# Minibinder mutations against a bacterial RES domain-containing protein

The target is a bacterial RES domain-containing protein.

Target sequence: MRLYRICPERYLEDYSGRGASYRDGARWNSAGHPVLYFACSAATALLELANYLPSPRLVPADYRLGVYQLPDEIAQETLARAALPPDWAAYPYPEATRRKGDAWLKAGKHLILLVPSAAVPGGLDDIAVFNPAHPQSARIRLNKAYTDLYNARTFRGIGAEEK

Starting binder sequence: GPMPSDEDLREHAAFWYDNPHIWRRIQRRAADRGVEDTAKPSDFADDEEFYRYVRGLFLRAGLTTDSISDVPQF

Computed backbone of the complex, before any changes:
């Protein structure tokens, strides 16, 4: 299983799950739950980041797109579409998705919960909620990291290269 | 990291003016440094007035480009 995460270079191999999502909560966790979030594709990772920045030029210089690997036999679960709360994609993050994620983390049965990305129409691509407390969490590996996250044309079109 | 440039911080502040939940996460980074702030984007007439306030908070709390990036992304 290949996973993608955008973070500062110094956190690429920090698997503690005690970053911003732990401190503030995120879509699938309340504050105080150790957790990591990965995208299931590089494109989805880039789209998720775009929700928090006004433009590609303001991506911090220390940001990297990390490409990670897990063995295919790791314990994973896909949240059934019928189990999605009606407001799952809302911003600010709904309480219902946080409660489901908190219960999943507390149960501790699986390393990965696959849920749809709110940044992708129709939930056509997934993100992975990663439980750092699960015994298989030690099996994650960073394969490579990239610095050039957005090309010069992102939201600017053909004319961006003339600047 | 460094203090954001005035141009960059102005662009961020305009974005936060329309995205108050993202602004609240920035306020949390100030609180982590011992600077309590409860201002809301709606307290300001426009994004230019809000930018001047945001710049003041960054200077008072010692916020940096790292503070902007230290937020959940999913």
């Amino acid at each position: 299983m290949r996973l993608y995460r955008i973070c500062p270079e110094r956190y690429l191999e920090d698997y503690s799950g005690r970053g911003a999502s732990y401190r503030d909560g995120a879509r699938w966790n309340s504050a105080g739950h150790p957790v990591l979030y990965f995208a299931c594709s590089a494109a989805t990772a880039l789209l998720e980041l775009a929700n928090y920045l006004p433009s590609p030029r303001l991506v911090p210089a220390d940001y990297r797109l990390g490409v990670y690997q897990l063995p295919d036999e790791i314990a994973q679960e896909t949240l059934a579409r019928a189990a999605l709360p009606p407001d799952w994609a809302a911003y600010p993050y709904p309480e219902a998705t946080r409660r489901k994620g908190d219960a999943w983390l507390k149960a501790g049965k699986h390393l990965i919960l696959l849920v749809p990305s709110a940044a992708v129409p129709g939930g056509l691509d997934d993100i992975a909620v990663f439980n750092p407390a699960h015994p298989q969490s030690a099996r994650i590996r960073l394969n490579k990291a990239y610095t050039d996250l957005y090309n010069a044309r992102t939201f600017r079109g053909i004319g961006a290269e003339e600047k | 990291g460094p203090m954001p440039s005035d141009e960059d911080l102005r662009e961020h502040a305009a974005f936060w003016y329309d995205n108050p939940h993202i602004w609240r996460r920035i306020q949390r980074r100030a609180a982590d440094r011992g600077v309590e702030d409860t201002a809301k984007p709606s307290d300001f007439a426009d994004d230019e007035e809000f930018y001047r306030y945001v710049r003041g908070l960054f200077l008072r709390a010692g916020l940096t480009t790292d503070s902007i990036s230290d937020v959940p992304q999913f």

All structures and binding outcomes described here are computer predictions, not measurements.

## 1. Binder positions 15, 66 and 72

The design combining F15E, D66L and P72E ranks far worse than the starting binder, which remains the parent sequence. Originally, Phe15 in helix 1 lies against target Tyr52, Leu53 and Pro54, while in helix 4 Asp66 sits near the like-charged target Asp62 and Pro72 meets target Ala20, Ser21 and Asp24. The mutant cannot be placed reliably, so its contacts are unknown. Putting charge against a nonpolar surface and beside an aspartate may be costly.

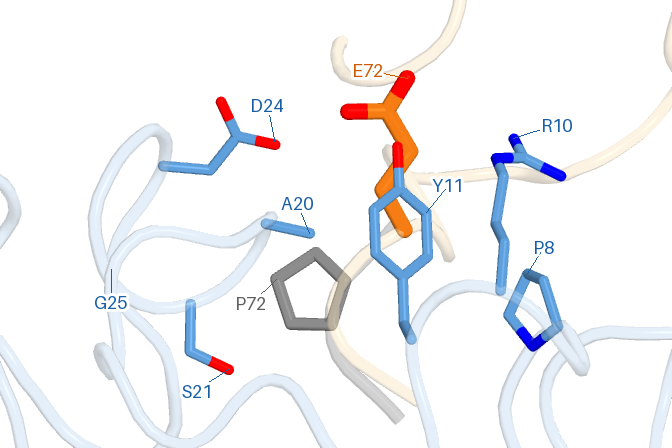
P72E, with the variant laid onto the parent's pose, near target Ala20, Ser21 and Asp24 (old side chain gray, new orange, target residues blue). Throughout, dashed lines are the polar contacts of just the one model drawn; a bond that most other predictions lack is treated as absent in the text.

## 2. Binder positions 15 and 22

Together, F15W and I22F are predicted to weaken binding. Trp15 keeps the partners of Phe15, and Phe22 in helix 2 reaches target Tyr91 as well as Tyr52. However, binder Arg25 loses its hydrogen bond and packing with target Tyr93. The larger rings may shift helix 2.

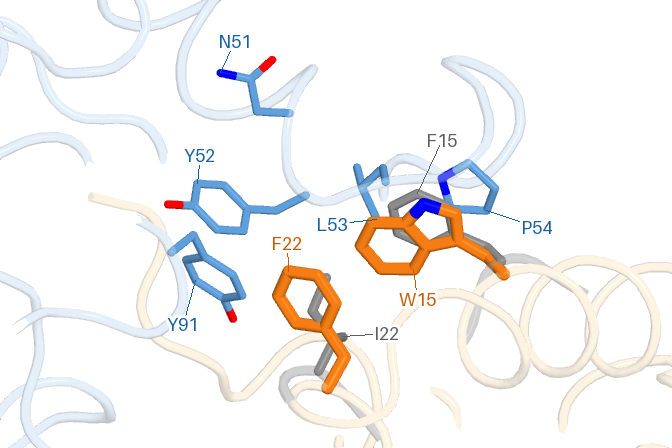
F15W and I22F beside target Tyr52, Leu53, Pro54 and Tyr91.

## 3. Binder positions 25 and 73

With R25Y and Q73D, the ranking is essentially unchanged, and the parent sequence stays. Tyr25 leaves target Tyr93 to rest against Asp24. In the binder's C-terminal loop, Asp73 exchanges a hydrogen bond to the target Ile6 backbone for a salt bridge with Arg5 and contacts with Ser21 and Tyr37. Binder Pro72 loses target Ser21 and Asp24, so gains and losses may cancel.

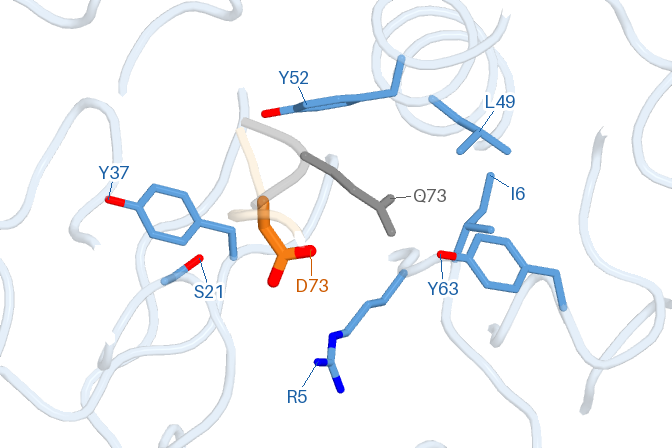
Q73D among target Arg5, Ile6, Ser21 and Tyr37.

## 4. Binder positions 70, 71 and 72

D70E, V71M and P72I give a design that ranks better and becomes the parent sequence. Asp70 paired with target Arg23; the longer Glu70 instead forms a salt bridge with target Arg10 and a hydrogen bond with Tyr11. Ile72 moves from the proline's site to target Tyr52, Leu53 and Tyr63, bonding to the last through its backbone. Met71, like the valine, only grazes the target.

In helix 2, binder Asp32 takes over target Arg23, and binder Arg25 trades target Tyr93 for a salt bridge with Asp24. The gain plausibly reflects this whole rearrangement, which gives a branched nonpolar side chain aromatic neighbours.

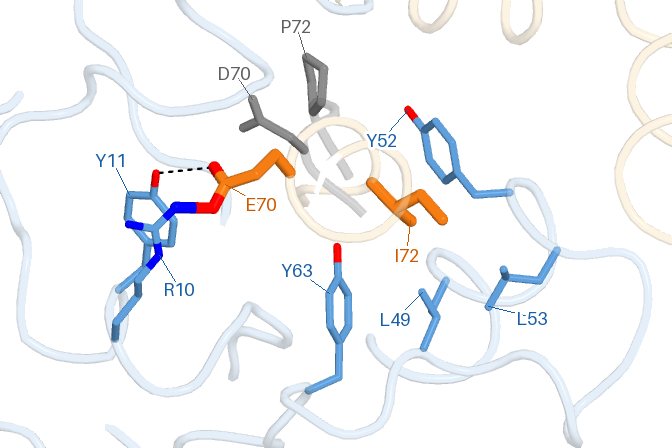
P72I and D70E, with the old binder laid onto the new pose, near target Arg10, Tyr11, Tyr52, Leu53 and Tyr63.

## 5. Binder positions 12 and 25

Adding H12W and R25K is predicted to strengthen binding, and both mutations are carried forward. His12 in helix 1 touched only target Leu58, whereas the broad indole of Trp12 also covers Leu53 and Pro54. Lys25 preserves the salt bridge to target Asp24 but gives up the arginine's contact with Tyr52. Greater nonpolar burial is a likely explanation, although neither mutation is tested alone.

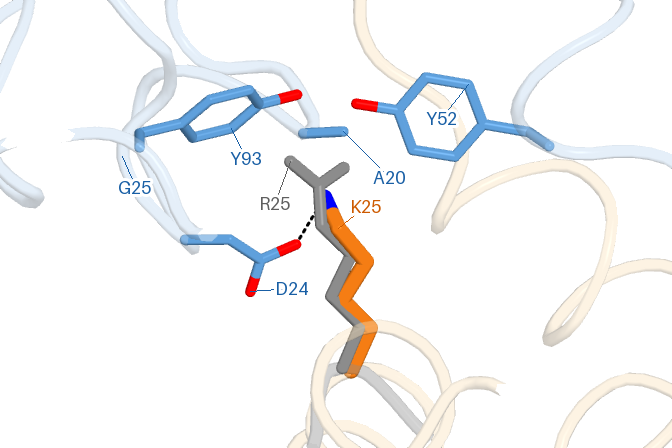
R25K near target Asp24 and Tyr52.

## 6. Binder positions 15 and 71

The F15M and M71D design ranks worse than the parent sequence. Met15 retains the contacts with target Tyr52, Leu53 and Pro54, though a flexible chain may fit them less well than a flat ring. Asp71 brushes target Ala20 and brings negative charge to a position that lay near Asp24. The salt bridges from binder Arg29 to target Asp24 and binder Asp32 to target Arg23 disappear, which a new one from binder Glu7 to target Arg57 apparently fails to offset.

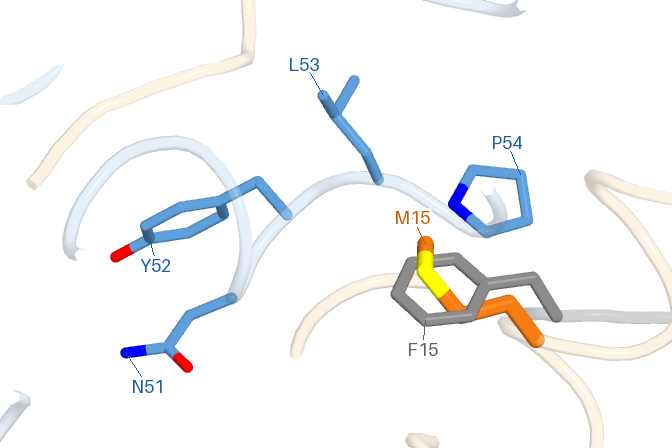
F15M against target Tyr52, Leu53 and Pro54.

## 7. Binder positions 11 and 25

E11Y with K25R weakens predicted binding. Glu11 in helix 1 lies along target Pro54 and Leu58, hydrogen-bonds to Ser55 and pairs with Arg57. The neutral tyrosine leans on Arg57 and Leu58 without either polar interaction. The restored Arg25 touches target Asp24 and Tyr52 but forms no salt bridge here, so lost charge pairing at either position could be responsible.

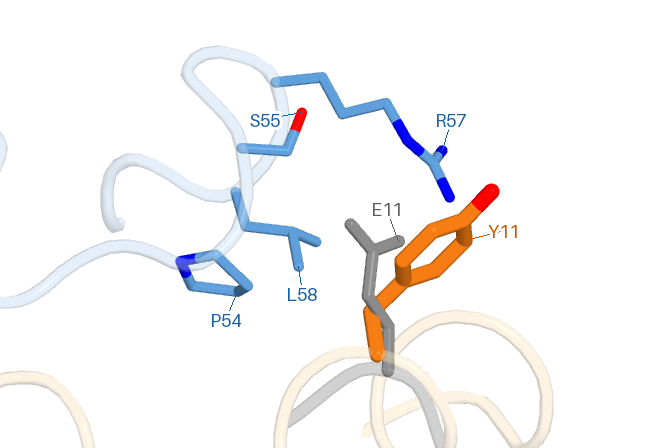
E11Y beside target Pro54, Ser55, Arg57 and Leu58.

## 8. Binder positions 11, 29 and 73

When E11V, R29Y and Q73L are combined, the design ranks far worse. Val11 keeps only the nonpolar contacts with target Pro54 and Leu58. Tyr29 in helix 2 loses the arginine's salt bridge to target Asp24 and makes no lasting contact, while binder Asp32 releases target Arg23. Leu73 abandons the glutamine's hydrogen bonds to target Tyr52 and Tyr93 and settles against Cys7, Pro8 and Tyr11. That site suits leucine chemically, but the lost polar interactions probably dominate.

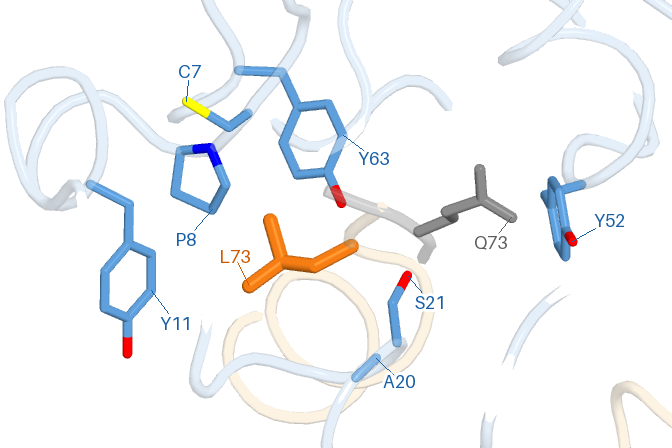
Q73L near target Cys7, Pro8, Tyr11 and Tyr52.

## 9. Binder positions 25 and 71

Predicted binding is weaker with K25H and M71L. His25 still meets target Asp24, but through a hydrogen bond in place of the salt bridge. Leu71, like the methionine, is marginal to the interface, skimming target Ala20. Since histidine is mostly uncharged at neutral pH, the missing positive charge is the more evident candidate.

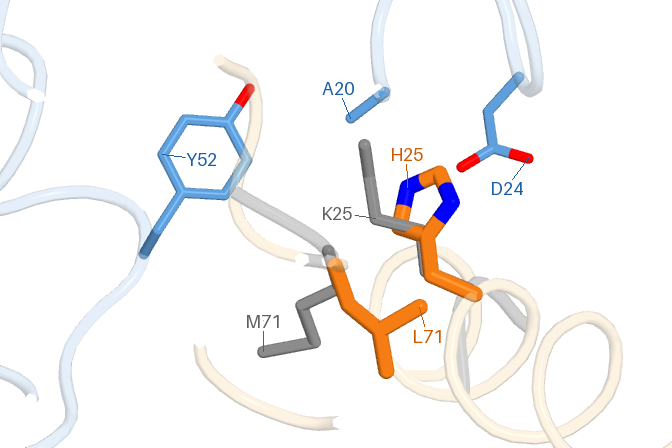
K25H and M71L near target Ala20, Asp24 and Tyr52.

## 10. Binder positions 25, 29 and 70

A design carrying K25M, R29F and E70R ranks worse. Met25 and Phe29 cannot pair with target Asp24 as their basic predecessors did, and make only glancing contact with Tyr52 and Arg23, respectively. Arg70 replaces the salt bridge to target Arg10 with a like-charge approach. Binder Asp66 picks up target Arg10, but binder Asp32 loses target Arg23, and charge complementarity appears poorer overall.

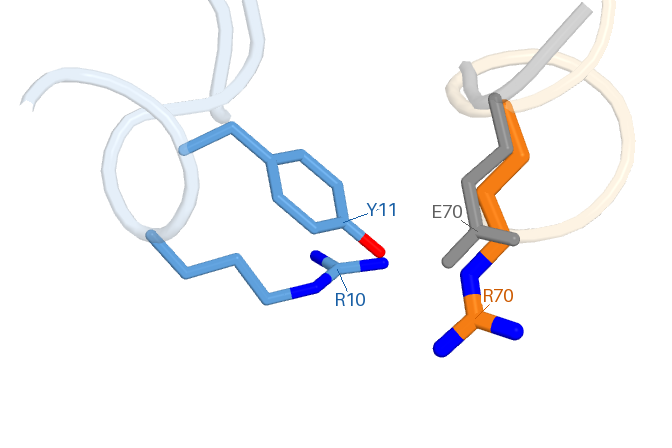
E70R beside target Arg10 and Tyr11.

## 11. Binder positions 11 and 29

E11G and R29M are predicted to weaken binding greatly. Without a side chain, Gly11 loses the bonds to target Ser55 and Arg57 and scarcely reaches Pro54 and Leu58; glycine can also destabilize a helix. Met29 gives up target Asp24, and the bridge from binder Asp32 to target Arg23 goes too. As in design 8, disrupting both charged sites at once seems especially costly.

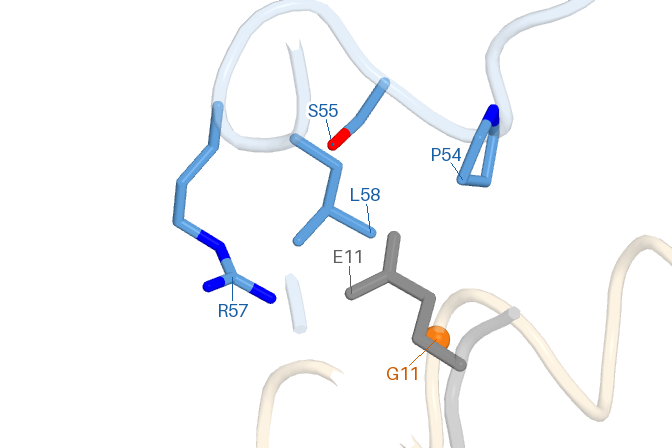
E11G near target Pro54, Ser55, Arg57 and Leu58.

## 12. Binder positions 69 and 73

With S69G and Q73M, the design ranks better and is adopted as the parent sequence. Gly69 in helix 4 keeps the backbone hydrogen bond to target Tyr63, while shedding the serine's other contacts with Pro60, Asp62 and Tyr63. Met73 leaves the glutamine's partners, target Ala26, Tyr52 and Tyr93, to nestle against Cys7, Pro8 and Tyr11, and its backbone bonds to Tyr63. Binder Phe74 gains a backbone hydrogen bond to target Arg5.

Leucine reached the same nonpolar patch in design 8, but here binder Glu11 and Arg29 are retained. Filling the patch may therefore help, possibly aided by the flexibility of glycine.

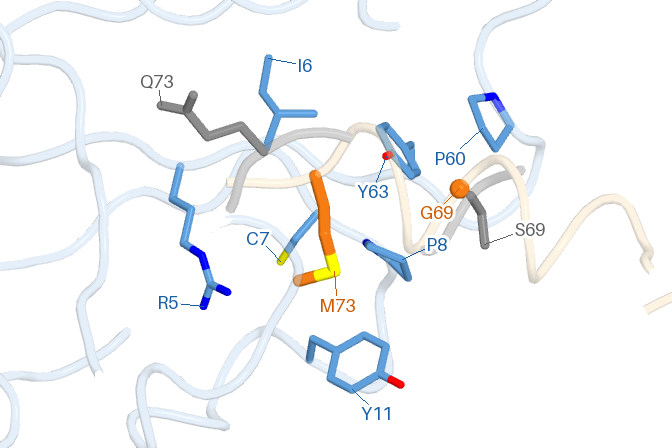
Q73M and S69G among target Arg5, Cys7, Pro8, Tyr11, Pro60 and Tyr63.

## 13. Binder positions 15, 59 and 73

The combination of F15H, L59D and M73Q ranks far worse. The smaller, more polar His15 keeps target Leu53 and Pro54 but loses Tyr52. Gln73 withdraws from target Cys7, Pro8 and Tyr11, and binder Phe74 loses target Arg5 and Tyr52. Position 59 in helix 3 has no persistent target contact in either form, so any effect is presumably indirect, perhaps through the binder's fold.

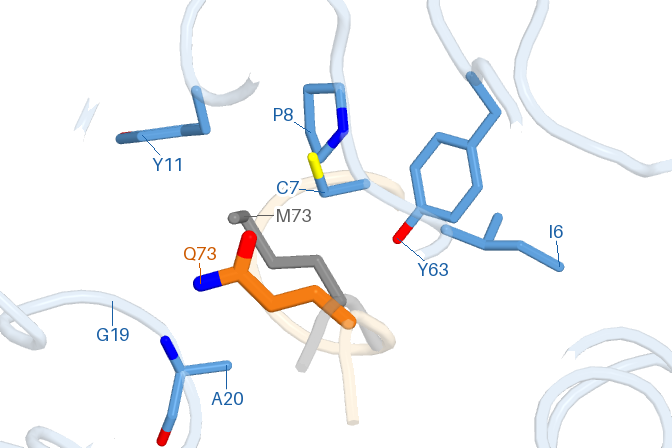
M73Q near target Cys7, Pro8, Tyr11 and Tyr63.

## 14. Binder positions 18 and 74

D18R and F74M leave predicted binding about the same, and neither is kept. Position 18 in helix 1 stays clear of the target with either charge. Met74 trades the phenylalanine's contact with target Tyr52 and backbone bond to Arg5 for packing with Tyr37, suggesting that the terminal residue has alternative resting places.

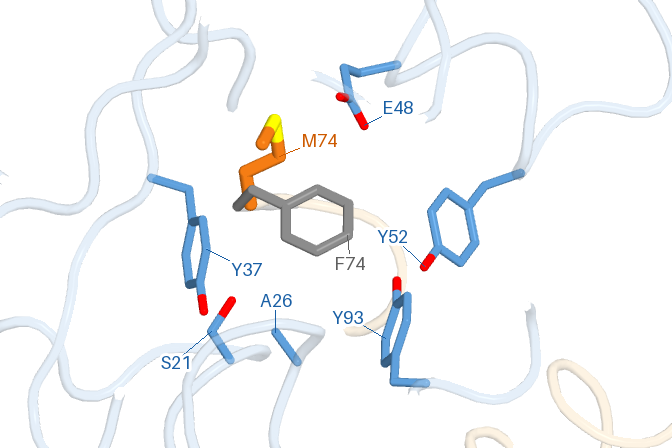
F74M near target Tyr37 and Tyr52.

## 15. Binder positions 15 and 25

Pairing F15Q with K25Y sharply weakens predicted binding. Gln15 hydrogen-bonds to the target Leu53 backbone and still touches Pro54, but loses Tyr52. Tyr25 lies against target Asp24 without the lysine's salt bridge, and binder Asp32 parts from target Arg23. Tyr25 was tolerated alongside Q73D in design 3, which points toward position 15, although the background differs.

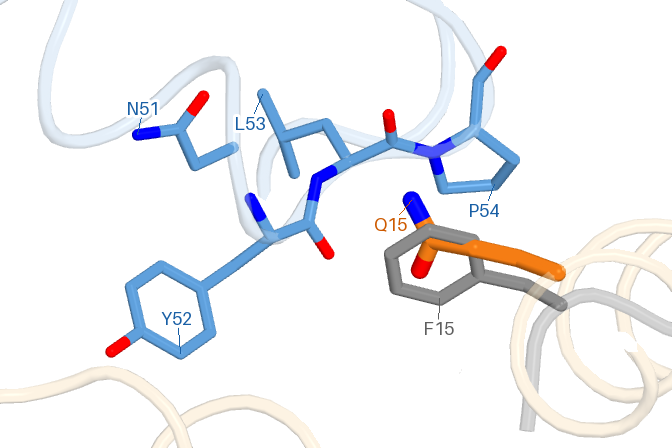
F15Q beside target Tyr52, Leu53 and Pro54.

## 16. Binder positions 15, 25 and 74

The design with F15Q, K25H and F74L ranks far worse. Gln15 again gains the target Leu53 backbone at the expense of Tyr52, and His25 offers target Asp24 a hydrogen bond in place of a salt bridge. Leu74 loses the phenylalanine's hold on target Arg5 and Tyr52, and binder Glu70 its hydrogen bond to target Tyr11. The new polar bond at position 15 seems a poor substitute for aromatic packing.

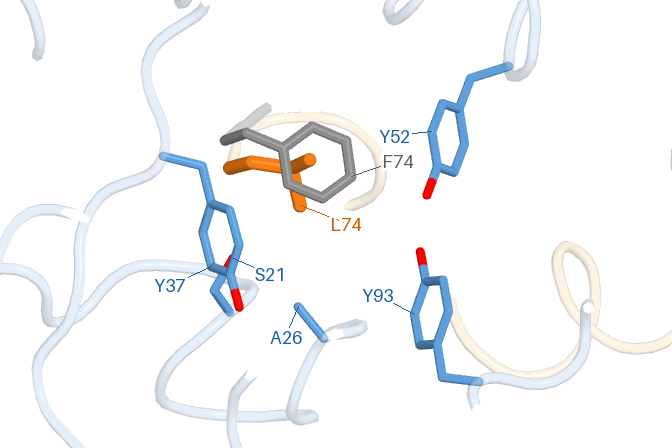
F74L near target Ser21, Tyr37 and Tyr52.

## 17. Binder positions 7 and 11

Mutations E7A and E11A produce a design that ranks worse than the parent sequence. Glu7 in helix 1 only skirted target Arg57, so Ala7 gives up little direct contact. Ala11 loses the bonds to target Ser55 and Arg57, and binder Asp8 also loses its salt bridge to Arg57. Alanine suits a helix, so the lost acidic partners are a likelier cause than backbone strain.

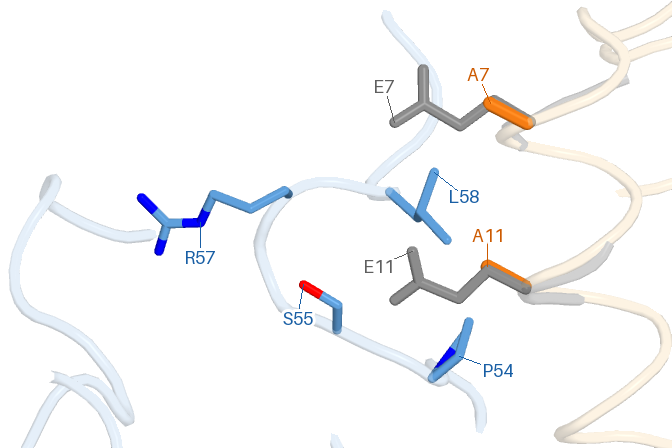
E11A and E7A near target Pro54, Ser55, Arg57 and Leu58.

## Final design and target preferences

Design 12 is the best overall and ranks far better than the start, with a confidently predicted interface. It carries H12W, R25K, S69G, D70E, V71M, P72I and Q73M.

Final binder sequence: GPMPSDEDLREWAAFWYDNPHIWRKIQRRAADRGVEDTAKPSDFADDEEFYRYVRGLFLRAGLTTDSIGEMIMF

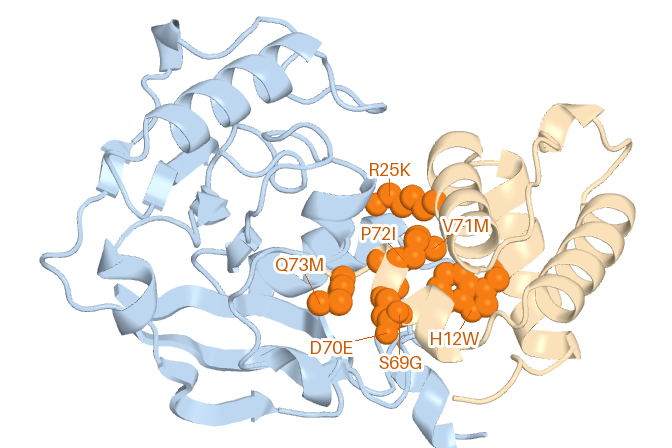
The final complex, with the target pale blue, the binder pale orange and side chains that differ from the start as orange spheres.

Because mutations are always tested in groups, preferences at single positions are inferences. On helix 1, the predictions favor large nonpolar side chains, Trp12 and Phe15, over target Tyr52, Leu53, Pro54 and Leu58. Beside them, acidic Asp8 and Glu11 engage target Arg57. Every design replacing Glu11 or Phe15 ranks below its parent, with the largest drops at position 15 accompanying polar or charged residues.

On helix 2, the predictions favor basic residues at positions 25 and 29, joined by Arg28, facing target Asp24, and acidic Asp32 facing target Arg23. Binder His21 and Ile22 add packing with target Tyr91, Pro92 and Tyr52.

Near the C terminus, the favored arrangement pairs binder Glu70 with target Arg10 and Tyr11, and uses nonpolar Ile72 against target Tyr52, Pro60 and Tyr63 and Met73 against target Cys7, Pro8 and Tyr11. The backbones of binder Gly69 and Met73 bond to target Tyr63. Binder positions 18 and 74 appear more permissive.

The predictions argue against removing the charges that face target Arg57 and Asp24, placing a positive charge beside target Arg10, or making binder position 15 polar, even when a new hydrogen bond results.